Substitutions in a nanobody against the endoribonuclease YoeB

A binder at this site on bacterial YoeB has to cover a nonpolar stretch of β-sheet bordered by charged side chains and exposed peptide groups. Burying the nonpolar part is favorable, but each polar group that loses its water along the way needs a new hydrogen-bond partner.

The target sequence is: MESFQVLFSKQAQKDIALLTPKQKEKLQQITQQILAVNPYAGKALKGELRGLYSYRLNRTDRIVYEMLEADKVIFVIRARSHYGD

The starting nanobody, a VHH of 125 residues, is: QVQLQESGGGLVQPGSSLRLSCAASGFTFNDYYMHWVRQAPGKGPEWVSIIYADGSVTNYATSVKGRFSISRDNPSKTLYLQMNSLRPEDSAVYYCARGEDFGISYLLEGLRHYRGQGTQVTVSS

Co-folded model of the target and the binder:
């Protein structure tokens, strides 16, 4: 089965730059080994964020992404705290 | 205002190569990642490729990987798509699009998000 390609928005790249090396490693593992294989492993968001998915990175940070299933693409929008700080 | 103009399409035989160009104006080209998208008759749009703003990262749809190459020239505000080993299933109108941070699905929601007319590629055996 073909895995999904994982892309990162400009803001997501900035979010990732603020992560520790260990957190970056975990993010790469999650995106490449979990989400790319099964993008539905994340939680579907509701309300204003409908159409997006979330997957926990650590206690405070989440990976927020959109998927284009027919094109086999995951687009990471944010890798940040759910509080915006 | 954002303007994008695609060119370089044509009618070719299978196995041929073509190089598409996209001239950009009305925005700071260097600040945005760019996409190629294509739409064949009777089908919805299909994402083809992305290139990051500085050109450091590229990615491709599985159907074109190994055959197509995206590049950009930031000084001239031009995006390119080199298409090698063309197949009949690559026939489509090709569009370039400016990348947006709010998501990627807008590229597949029809032509209202494209600023150019596209360039027709036809691969006929």
């Amino acid at each position: 089965m073909e895995s999904f390609q994982v892309l990162f928005s400009k803001q997501a790249q900035k979010d990732i730059a603020l992560l520790t090396p260990k957190q970056k490693e975990k993010l790469q593992q999650i995106t490449q080994q979990i989400l790319a294989v099964n993008p539905y492993a994340g939680k579907a968001l509701k309300g204003e964020l409908r159409g997006l998915y979330s997957y926990r990175l650590n206690r405070t940070d989440r990976i927020v992404y959109e998927m284009l299933e027919a094109d086999k693409v995951i687009f990471v929008i944010r890798a940040r705290s759910h509080y915006g700080d | 205002q954002v303007q994008l103009q695609e060119s370089g399409g044509g009618l070719v035989q299978p196995g041929s190569s073509l190089r598409l160009s996209c001239a950009a104006s009305g925005f700071t080209f260097n600040d945005y990642y760019m996409h190629w998208v294509r739409q064949a008759p009777g089908k919805g749009p299909e994402w083809v490729s992305i290139i990051y703003a500085d050109g450091s990262v590229t990615n491709y749809a599985t159907s074109v990987k190994g055959r197509f190459s995206i590049s950009r020239d930031n000084p001239s505000k031009t995006l390119y798509l080199q298409m090698n080993s063309l197949r009949p299933e690559d026939s489509a109108v090709y569009y370039c699009a400016r990348g947006e941070d709010f998501g990627i699905s807008y590229l597949l929601e029809g032509l209202r998000h494209y600023r150019g007319q596209g360039t027709q590629v036809t691969v006929s055996s």

Numbering runs sequentially along each chain and follows no antibody scheme. All structures and binding effects here are computed rather than measured, and may be mistaken. Each round makes one or two substitutions in the binder and ranks the variant against the template, the best design so far.

We begin with p.Ile104His in CDR3. The isoleucine lies against target Leu68 and Phe75, while its backbone hydrogen-bonds to target Glu66. Next to the template, this variant is predicted to bind far worse. It has no reliable docking geometry, and I suspect that a polar imidazole is a poor partner for those two nonpolar side chains.

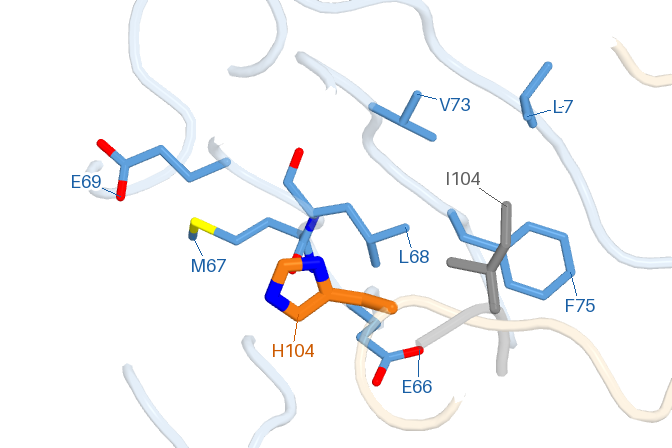
The p.Ile104His variant is overlaid on the template pose, with the old side chain gray, the new one orange, and target residues including Glu66, Leu68 and Phe75 blue. The close-ups each come from a single predicted structure, whose polar contacts are dashed; some don't hold up in repeat predictions, and the text doesn't count them.

The second round pairs p.Tyr33Ala in CDR1 with p.Glu100Asn in CDR3. The tyrosine rests on target Ser9, Lys10 and Phe75, and the glutamate only grazes Phe75. The variant shows greatly improved predicted binding and becomes the template. Ala33 makes no persistent contact, Asn100 brushes target Ser9 and Phe75, and the nanobody shifts. In its framework, Trp47 trades target Leu7 for Leu68, and Thr62 gains hydrogen bonds to target Ala70 and Asp71. Binder Tyr52 and Asp101 lose their packing against target Gln13 and Lys10, respectively. Less bulk or less negative charge may allow a better seating, but the two substitutions cannot be credited separately.

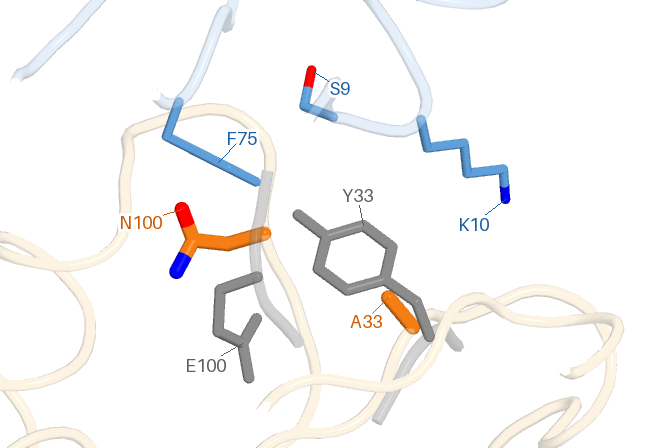
The p.Tyr33Ala and p.Glu100Asn substitutions are shown with target Ser9, Lys10 and Phe75.

Next comes p.Tyr52Arg in CDR2, where the tyrosine hydrogen-bonds to the backbone of target Phe8. In silico, this looks like a large step down, and the complex is no longer well defined. Arginine can donate hydrogen bonds, but its flexible, charged chain probably cannot stand in for a hydroxyl positioned by a rigid ring.

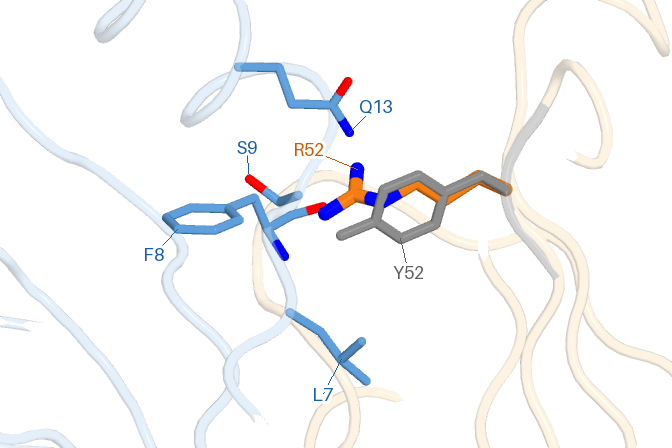
The p.Tyr52Arg variant is overlaid on the template pose near target Leu7, Phe8 and Gln13.

With p.Tyr52Met, the same partner of target Phe8 is exchanged for a thioether. The modelled effect is to make the nanobody bind far worse. No convincing arrangement emerges. Methionine keeps some nonpolar bulk, so hydrophobicity alone seems insufficient here.

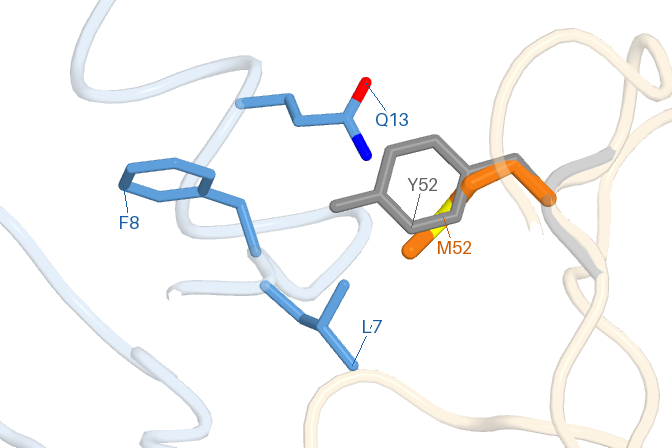
The p.Tyr52Met variant is overlaid on the template pose beside target Leu7, Phe8 and Gln13.

The fifth round, p.Ile104Ala, shortens the side chain that covers target Leu68 and Phe75. Given this substitution, we would expect sharply diminished binding. The nanobody cannot be placed with any certainty, plausibly because a methyl group is too short to cover the patch.

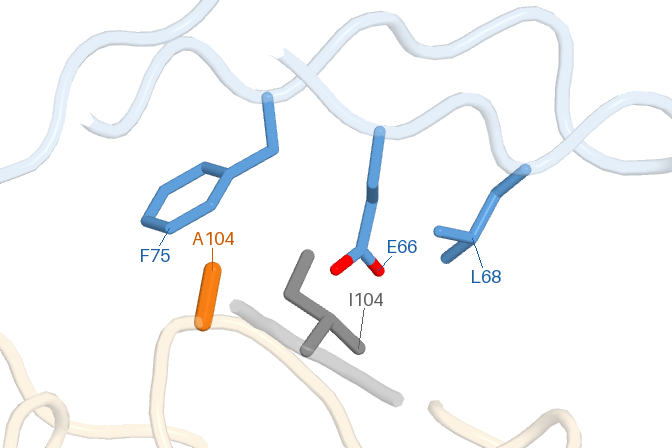
The p.Ile104Ala variant is superposed on the template pose with target Glu66, Leu68 and Phe75.

In CDR1, p.Tyr32Phe removes the hydroxyl from a ring that just reaches target Lys10. Compared with the template, the variant is predicted to bind about equally well, and it is not carried forward. Phenylalanine makes the same glancing contact, suggesting that the hydroxyl contributes little.

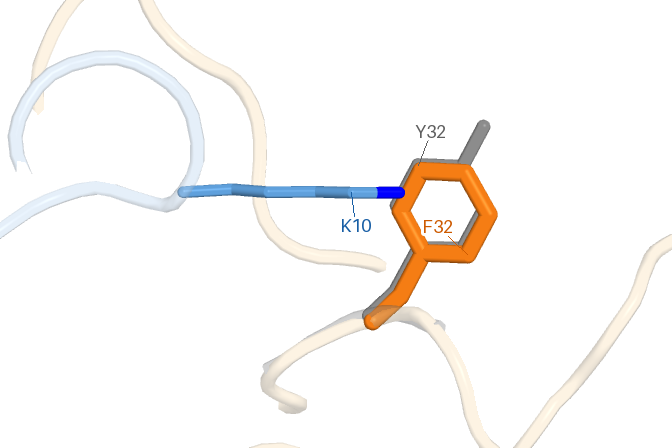
The p.Tyr32Phe substitution is shown beside target Lys10.

Round seven is p.Asp101Leu. This CDR3 aspartate hydrogen-bonds to the backbone of target Lys10 and Gln11 and leans on Gln11. The variant shows much reduced computed binding, with no dependable pose. A carboxylate suits the free amide groups at the start of a helix, and leucine would presumably cover them without satisfying them.

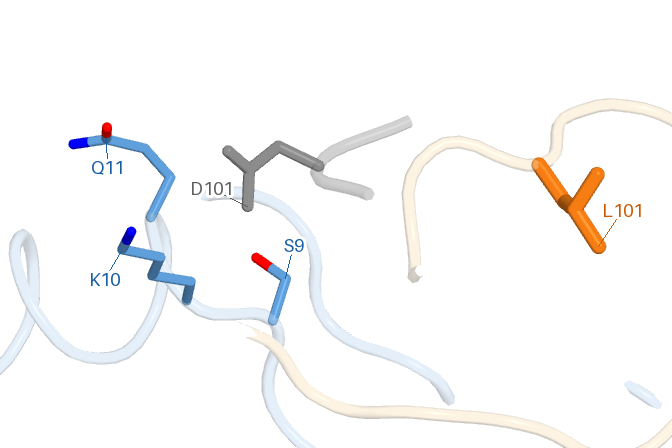
The p.Asp101Leu variant is overlaid on the template pose near target Ser9, Lys10 and Gln11.

Then p.Ile104Gly removes altogether the side chain lying on target Leu68 and Phe75. By calculation this looks like a major downgrade, and the binding mode is unresolved. Glycine could in principle keep the backbone bond to target Glu66, so lost packing and a looser loop are the likelier causes.

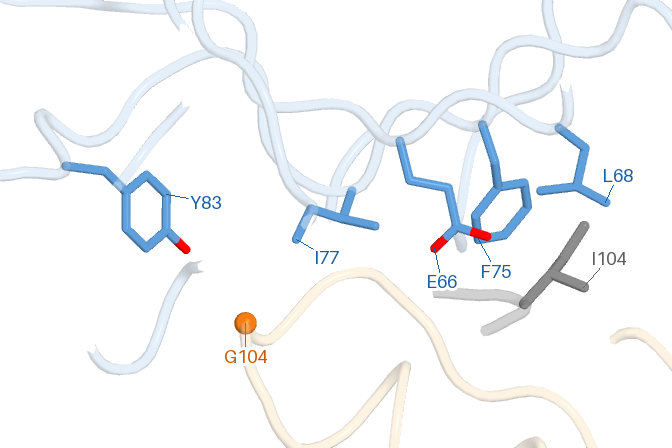
The p.Ile104Gly variant is superposed on the template pose near target Glu66, Leu68 and Phe75.

One position along, p.Ser105Pro replaces a serine that bonds to target Glu66 through both backbone and side chain. The prediction is that this makes binding far weaker. There is no trustworthy structure to inspect, but proline has neither an amide hydrogen nor a hydroxyl to offer the carboxylate, and it may also distort the loop.

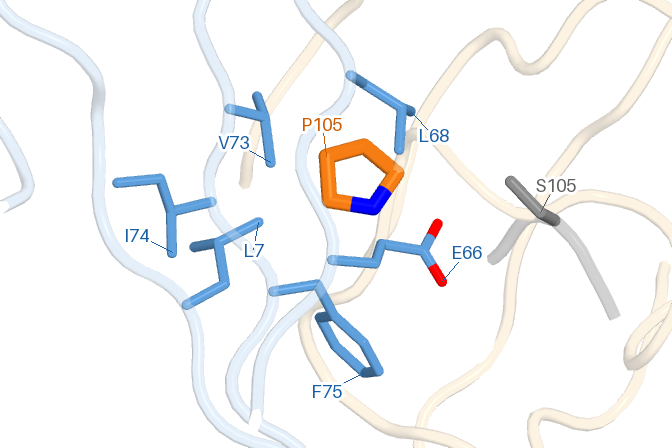
The p.Ser105Pro variant is overlaid on the template pose with target Glu66, Leu68, Val73 and Phe75.

Round ten, p.Ile104Phe, puts an aromatic ring where isoleucine meets target Leu68 and Phe75. With this change, binding is expected to fall steeply, and the docking is uncertain. Since smaller, polar and now larger nonpolar residues all fare badly, the position appears to select for shape as well as hydrophobicity.

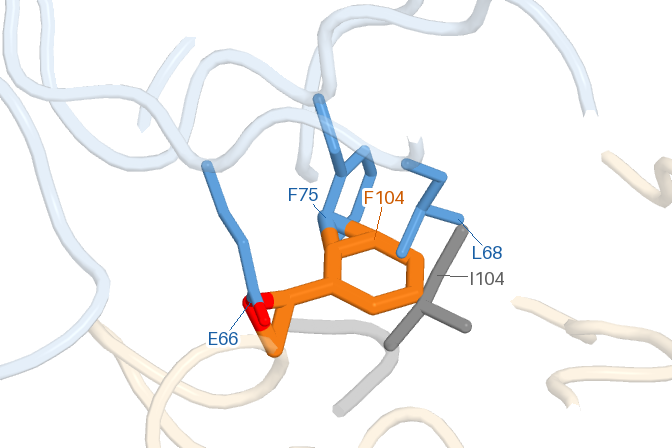
The p.Ile104Phe substitution is shown with target Glu66, Leu68 and Phe75.

The next round combines p.Tyr32Trp with p.Ile50Trp. The tyrosine grazes target Lys10, and the CDR2 isoleucine lightly contacts target Leu7 and Phe75. Against the template, the pair is predicted to bind much worse. No clear pose results. An indole at position 50 might crowd the sheet, though either substitution could be responsible.

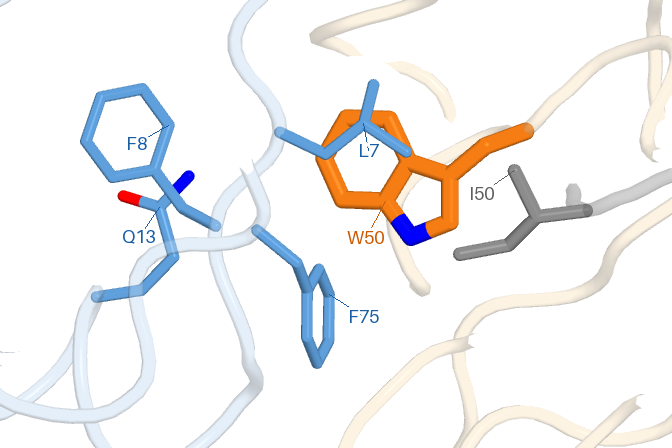
The p.Ile50Trp substitution is shown with target Leu7, Phe8, Gln13 and Phe75.

Another pair follows, p.Asp31Glu and p.Gly103Phe. The aspartate's backbone bonds to target Lys10, while the glycine skims target Glu66, Phe75 and Ile77. This variant shows strongly reduced modelled binding and no settled orientation. Glutamate retains the charge and backbone of aspartate, so I lean toward blaming the new ring in CDR3, although that is not tested alone.

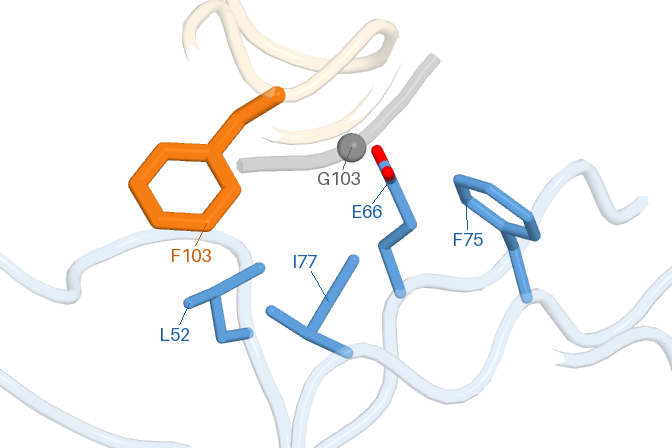
The p.Gly103Phe substitution is shown among target Leu52, Glu66, Phe75 and Ile77.

Round thirteen, p.Glu109Arg, reverses the charge of a CDR3 residue that has no lasting contact with the target. In silico it looks like an upgrade, and it joins the template. Arg109 makes no lasting contact either, so the contacts do not explain the gain. Longer-range attraction to acidic target residues, or an effect on the loop's conformation, is possible.

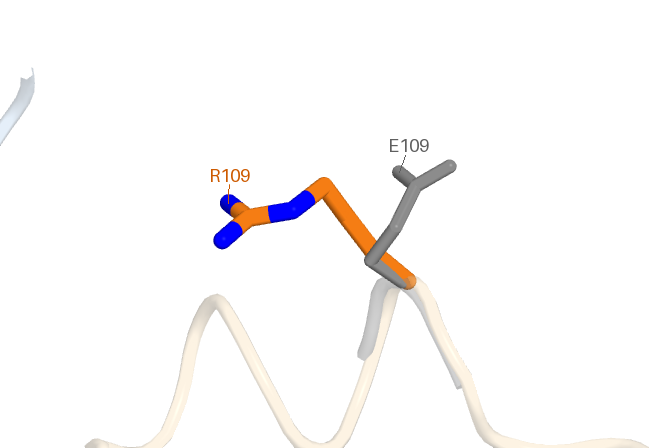
The p.Glu109Arg substitution is shown with no target residue near enough to draw.

With p.Tyr52Lys, an amine on a flexible chain replaces the phenol bonded to the target's Phe8 backbone. The computed effect is much poorer binding, without a credible pose. Taken with arginine and methionine, this suggests that the site favors the ring and hydroxyl together, though no variant separates them.

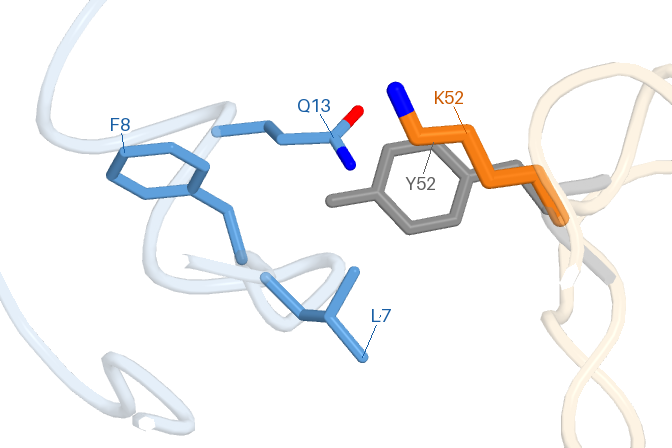
The p.Tyr52Lys substitution is shown near target Leu7, Phe8 and Gln13.

Next, p.Ala33His enlarges a CDR1 residue that makes no persistent target contact. Given histidine here, binding is expected to improve, and the variant becomes the template. His33 hydrogen-bonds to the backbone of target Phe8 and lies against Ser9 and Lys10. Binder Ile50, Tyr52 and Ala53 gain packing on target Phe75, Gln13 and Lys10, respectively, while binder Asp31 and Asp101 give up their hydrogen bonds to Lys10. The imidazole probably fills the space while supplying a bond that neither alanine nor the original tyrosine makes.

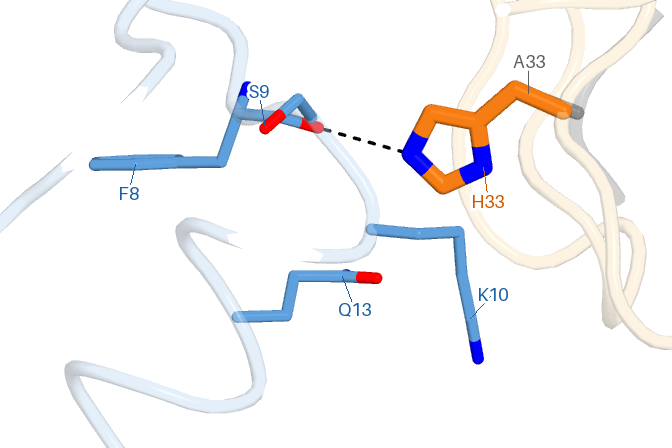
The p.Ala33His substitution is shown with target Phe8, Ser9, Lys10 and Gln13.

In CDR2, p.Ile50Met and p.Ala53Pro together alter the residues now resting on target Phe75 and Lys10. Beside the template, this variant is predicted to bind far worse. Met50 reaches both target Leu7 and Phe75, but Pro53 has no stable contact, binder Trp47 leaves target Val73, and binder Tyr52 leaves target Gln13. Proline may reshape the loop, or methionine may displace its neighbors; the pair does not tell us which.

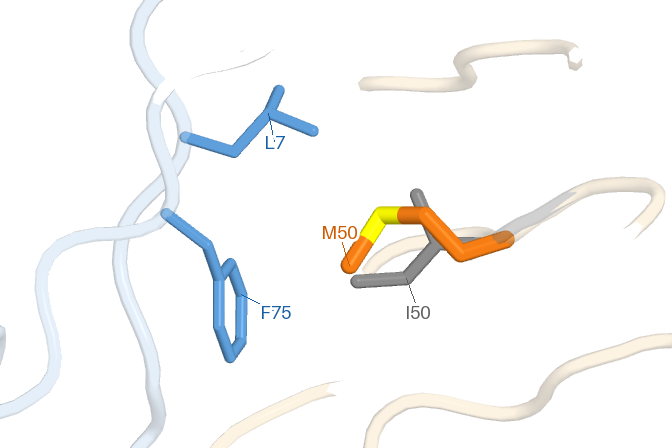
The p.Ile50Met substitution is shown with target Leu7 and Phe75.

Round seventeen changes that same neighbor of target Phe75 alone, with p.Ile50Arg. The variant shows a severe drop in predicted binding and cannot be docked reliably. The likely cost is forcing a long, charged side chain against a nonpolar surface.

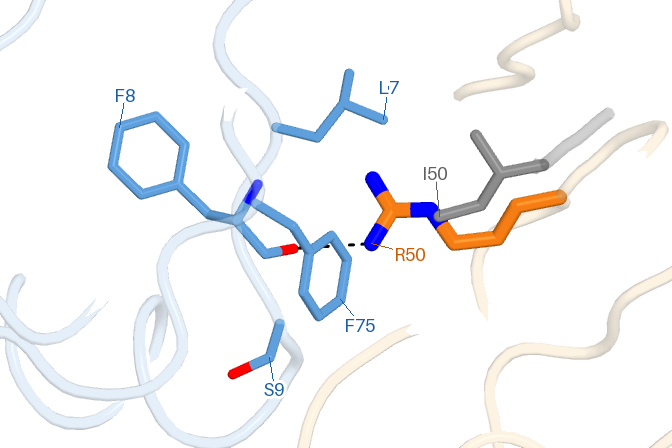
The p.Ile50Arg substitution is shown near target Leu7, Phe8, Ser9 and Phe75.

Then p.Tyr32Trp is paired with p.Gly103His. Both old residues make only light contacts, the tyrosine with target Lys10 and the glycine with target Glu66, Phe75 and Ile77. Computationally, this looks like a large setback. Trp32 holds no contact, His103 settles against target Leu52, Glu66 and Ile77, and binder Asp101 loses its bond to the target's Gln11 backbone. Bulk at 103 may lever CDR3 out of place, but Trp32, present in two unfavorable pairs, is also suspect.

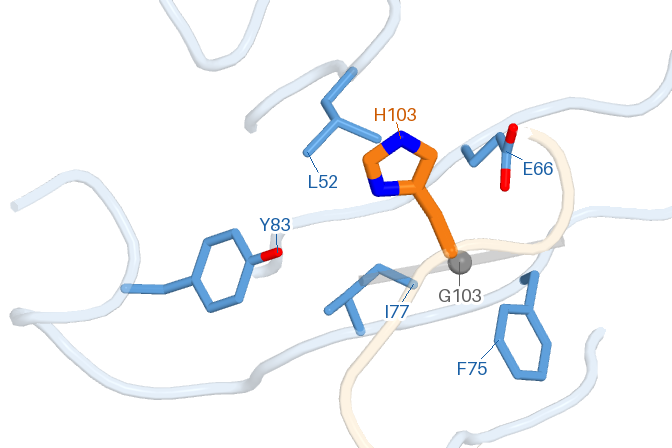
The p.Gly103His substitution is shown among target Leu52, Glu66, Phe75 and Ile77.

Round nineteen, p.Asn59Arg, lengthens a CDR2 residue that sits against target Leu7. The modelled effect is to make binding worse. Arg59 keeps that contact and adds packing and a hydrogen bond with target Gln5, but binder Ile50 comes away from target Phe75. A peripheral polar bond apparently does not repay the lost nonpolar packing.

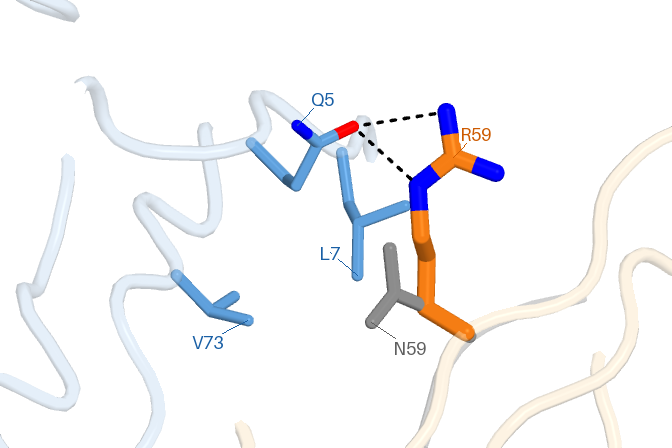
The p.Asn59Arg substitution is shown with target Gln5, Leu7 and Val73.

The highest-ranked design is the template from round fifteen, which differs from the start by p.Tyr33His, p.Glu100Asn and p.Glu109Arg. It is predicted to bind far better than the starting nanobody, and its interface is modelled with confidence.

Its sequence is: QVQLQESGGGLVQPGSSLRLSCAASGFTFNDYHMHWVRQAPGKGPEWVSIIYADGSVTNYATSVKGRFSISRDNPSKTLYLQMNSLRPEDSAVYYCARGNDFGISYLLRGLRHYRGQGTQVTVSS

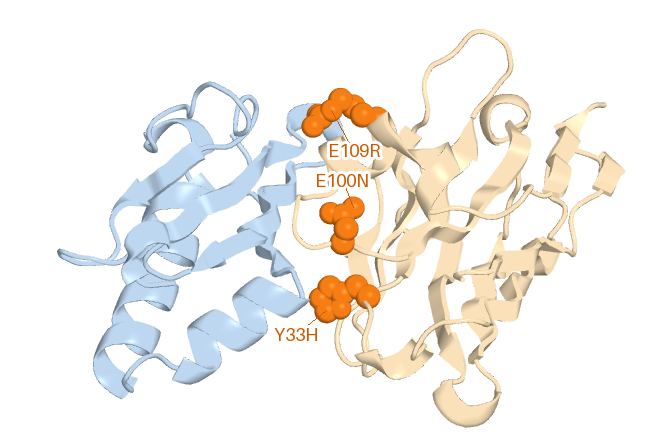
The whole final complex is shown with the target pale blue, the binder pale orange, and the side chains that differ from the start as orange spheres.

For this target, the predictions favor closely fitted nonpolar side chains over the sheet: binder Ile104 on target Leu68 and Phe75, Ile50 on Phe75, and framework Trp47 on Leu68, Asp71 and Val73. Around these they favor well-placed polar groups. Binder Tyr52 and His33 bond to the backbone of target Phe8, Asp101 to that of Gln11, and Thr62 to Ala70 and Asp71, while binder Ser105 and the Ile104 backbone hold target Glu66. Elsewhere in the binder, arginine is preferred to glutamate at 109 for reasons that remain unclear, Asn100 is never assessed alone, and position 32 accepts tyrosine or phenylalanine.

The predictions argue against changing the size or polarity of Ile104, replacing the hydrogen-bonding residues at 52, 101 and 105, or putting arginine at 50 or 59. Bulk at 103, tryptophan at 32 or 50, methionine at 50 and proline at 53 also look unfavorable, though only on the evidence of paired substitutions. Added contacts do not by themselves improve predicted binding, so each should be weighed against what it displaces.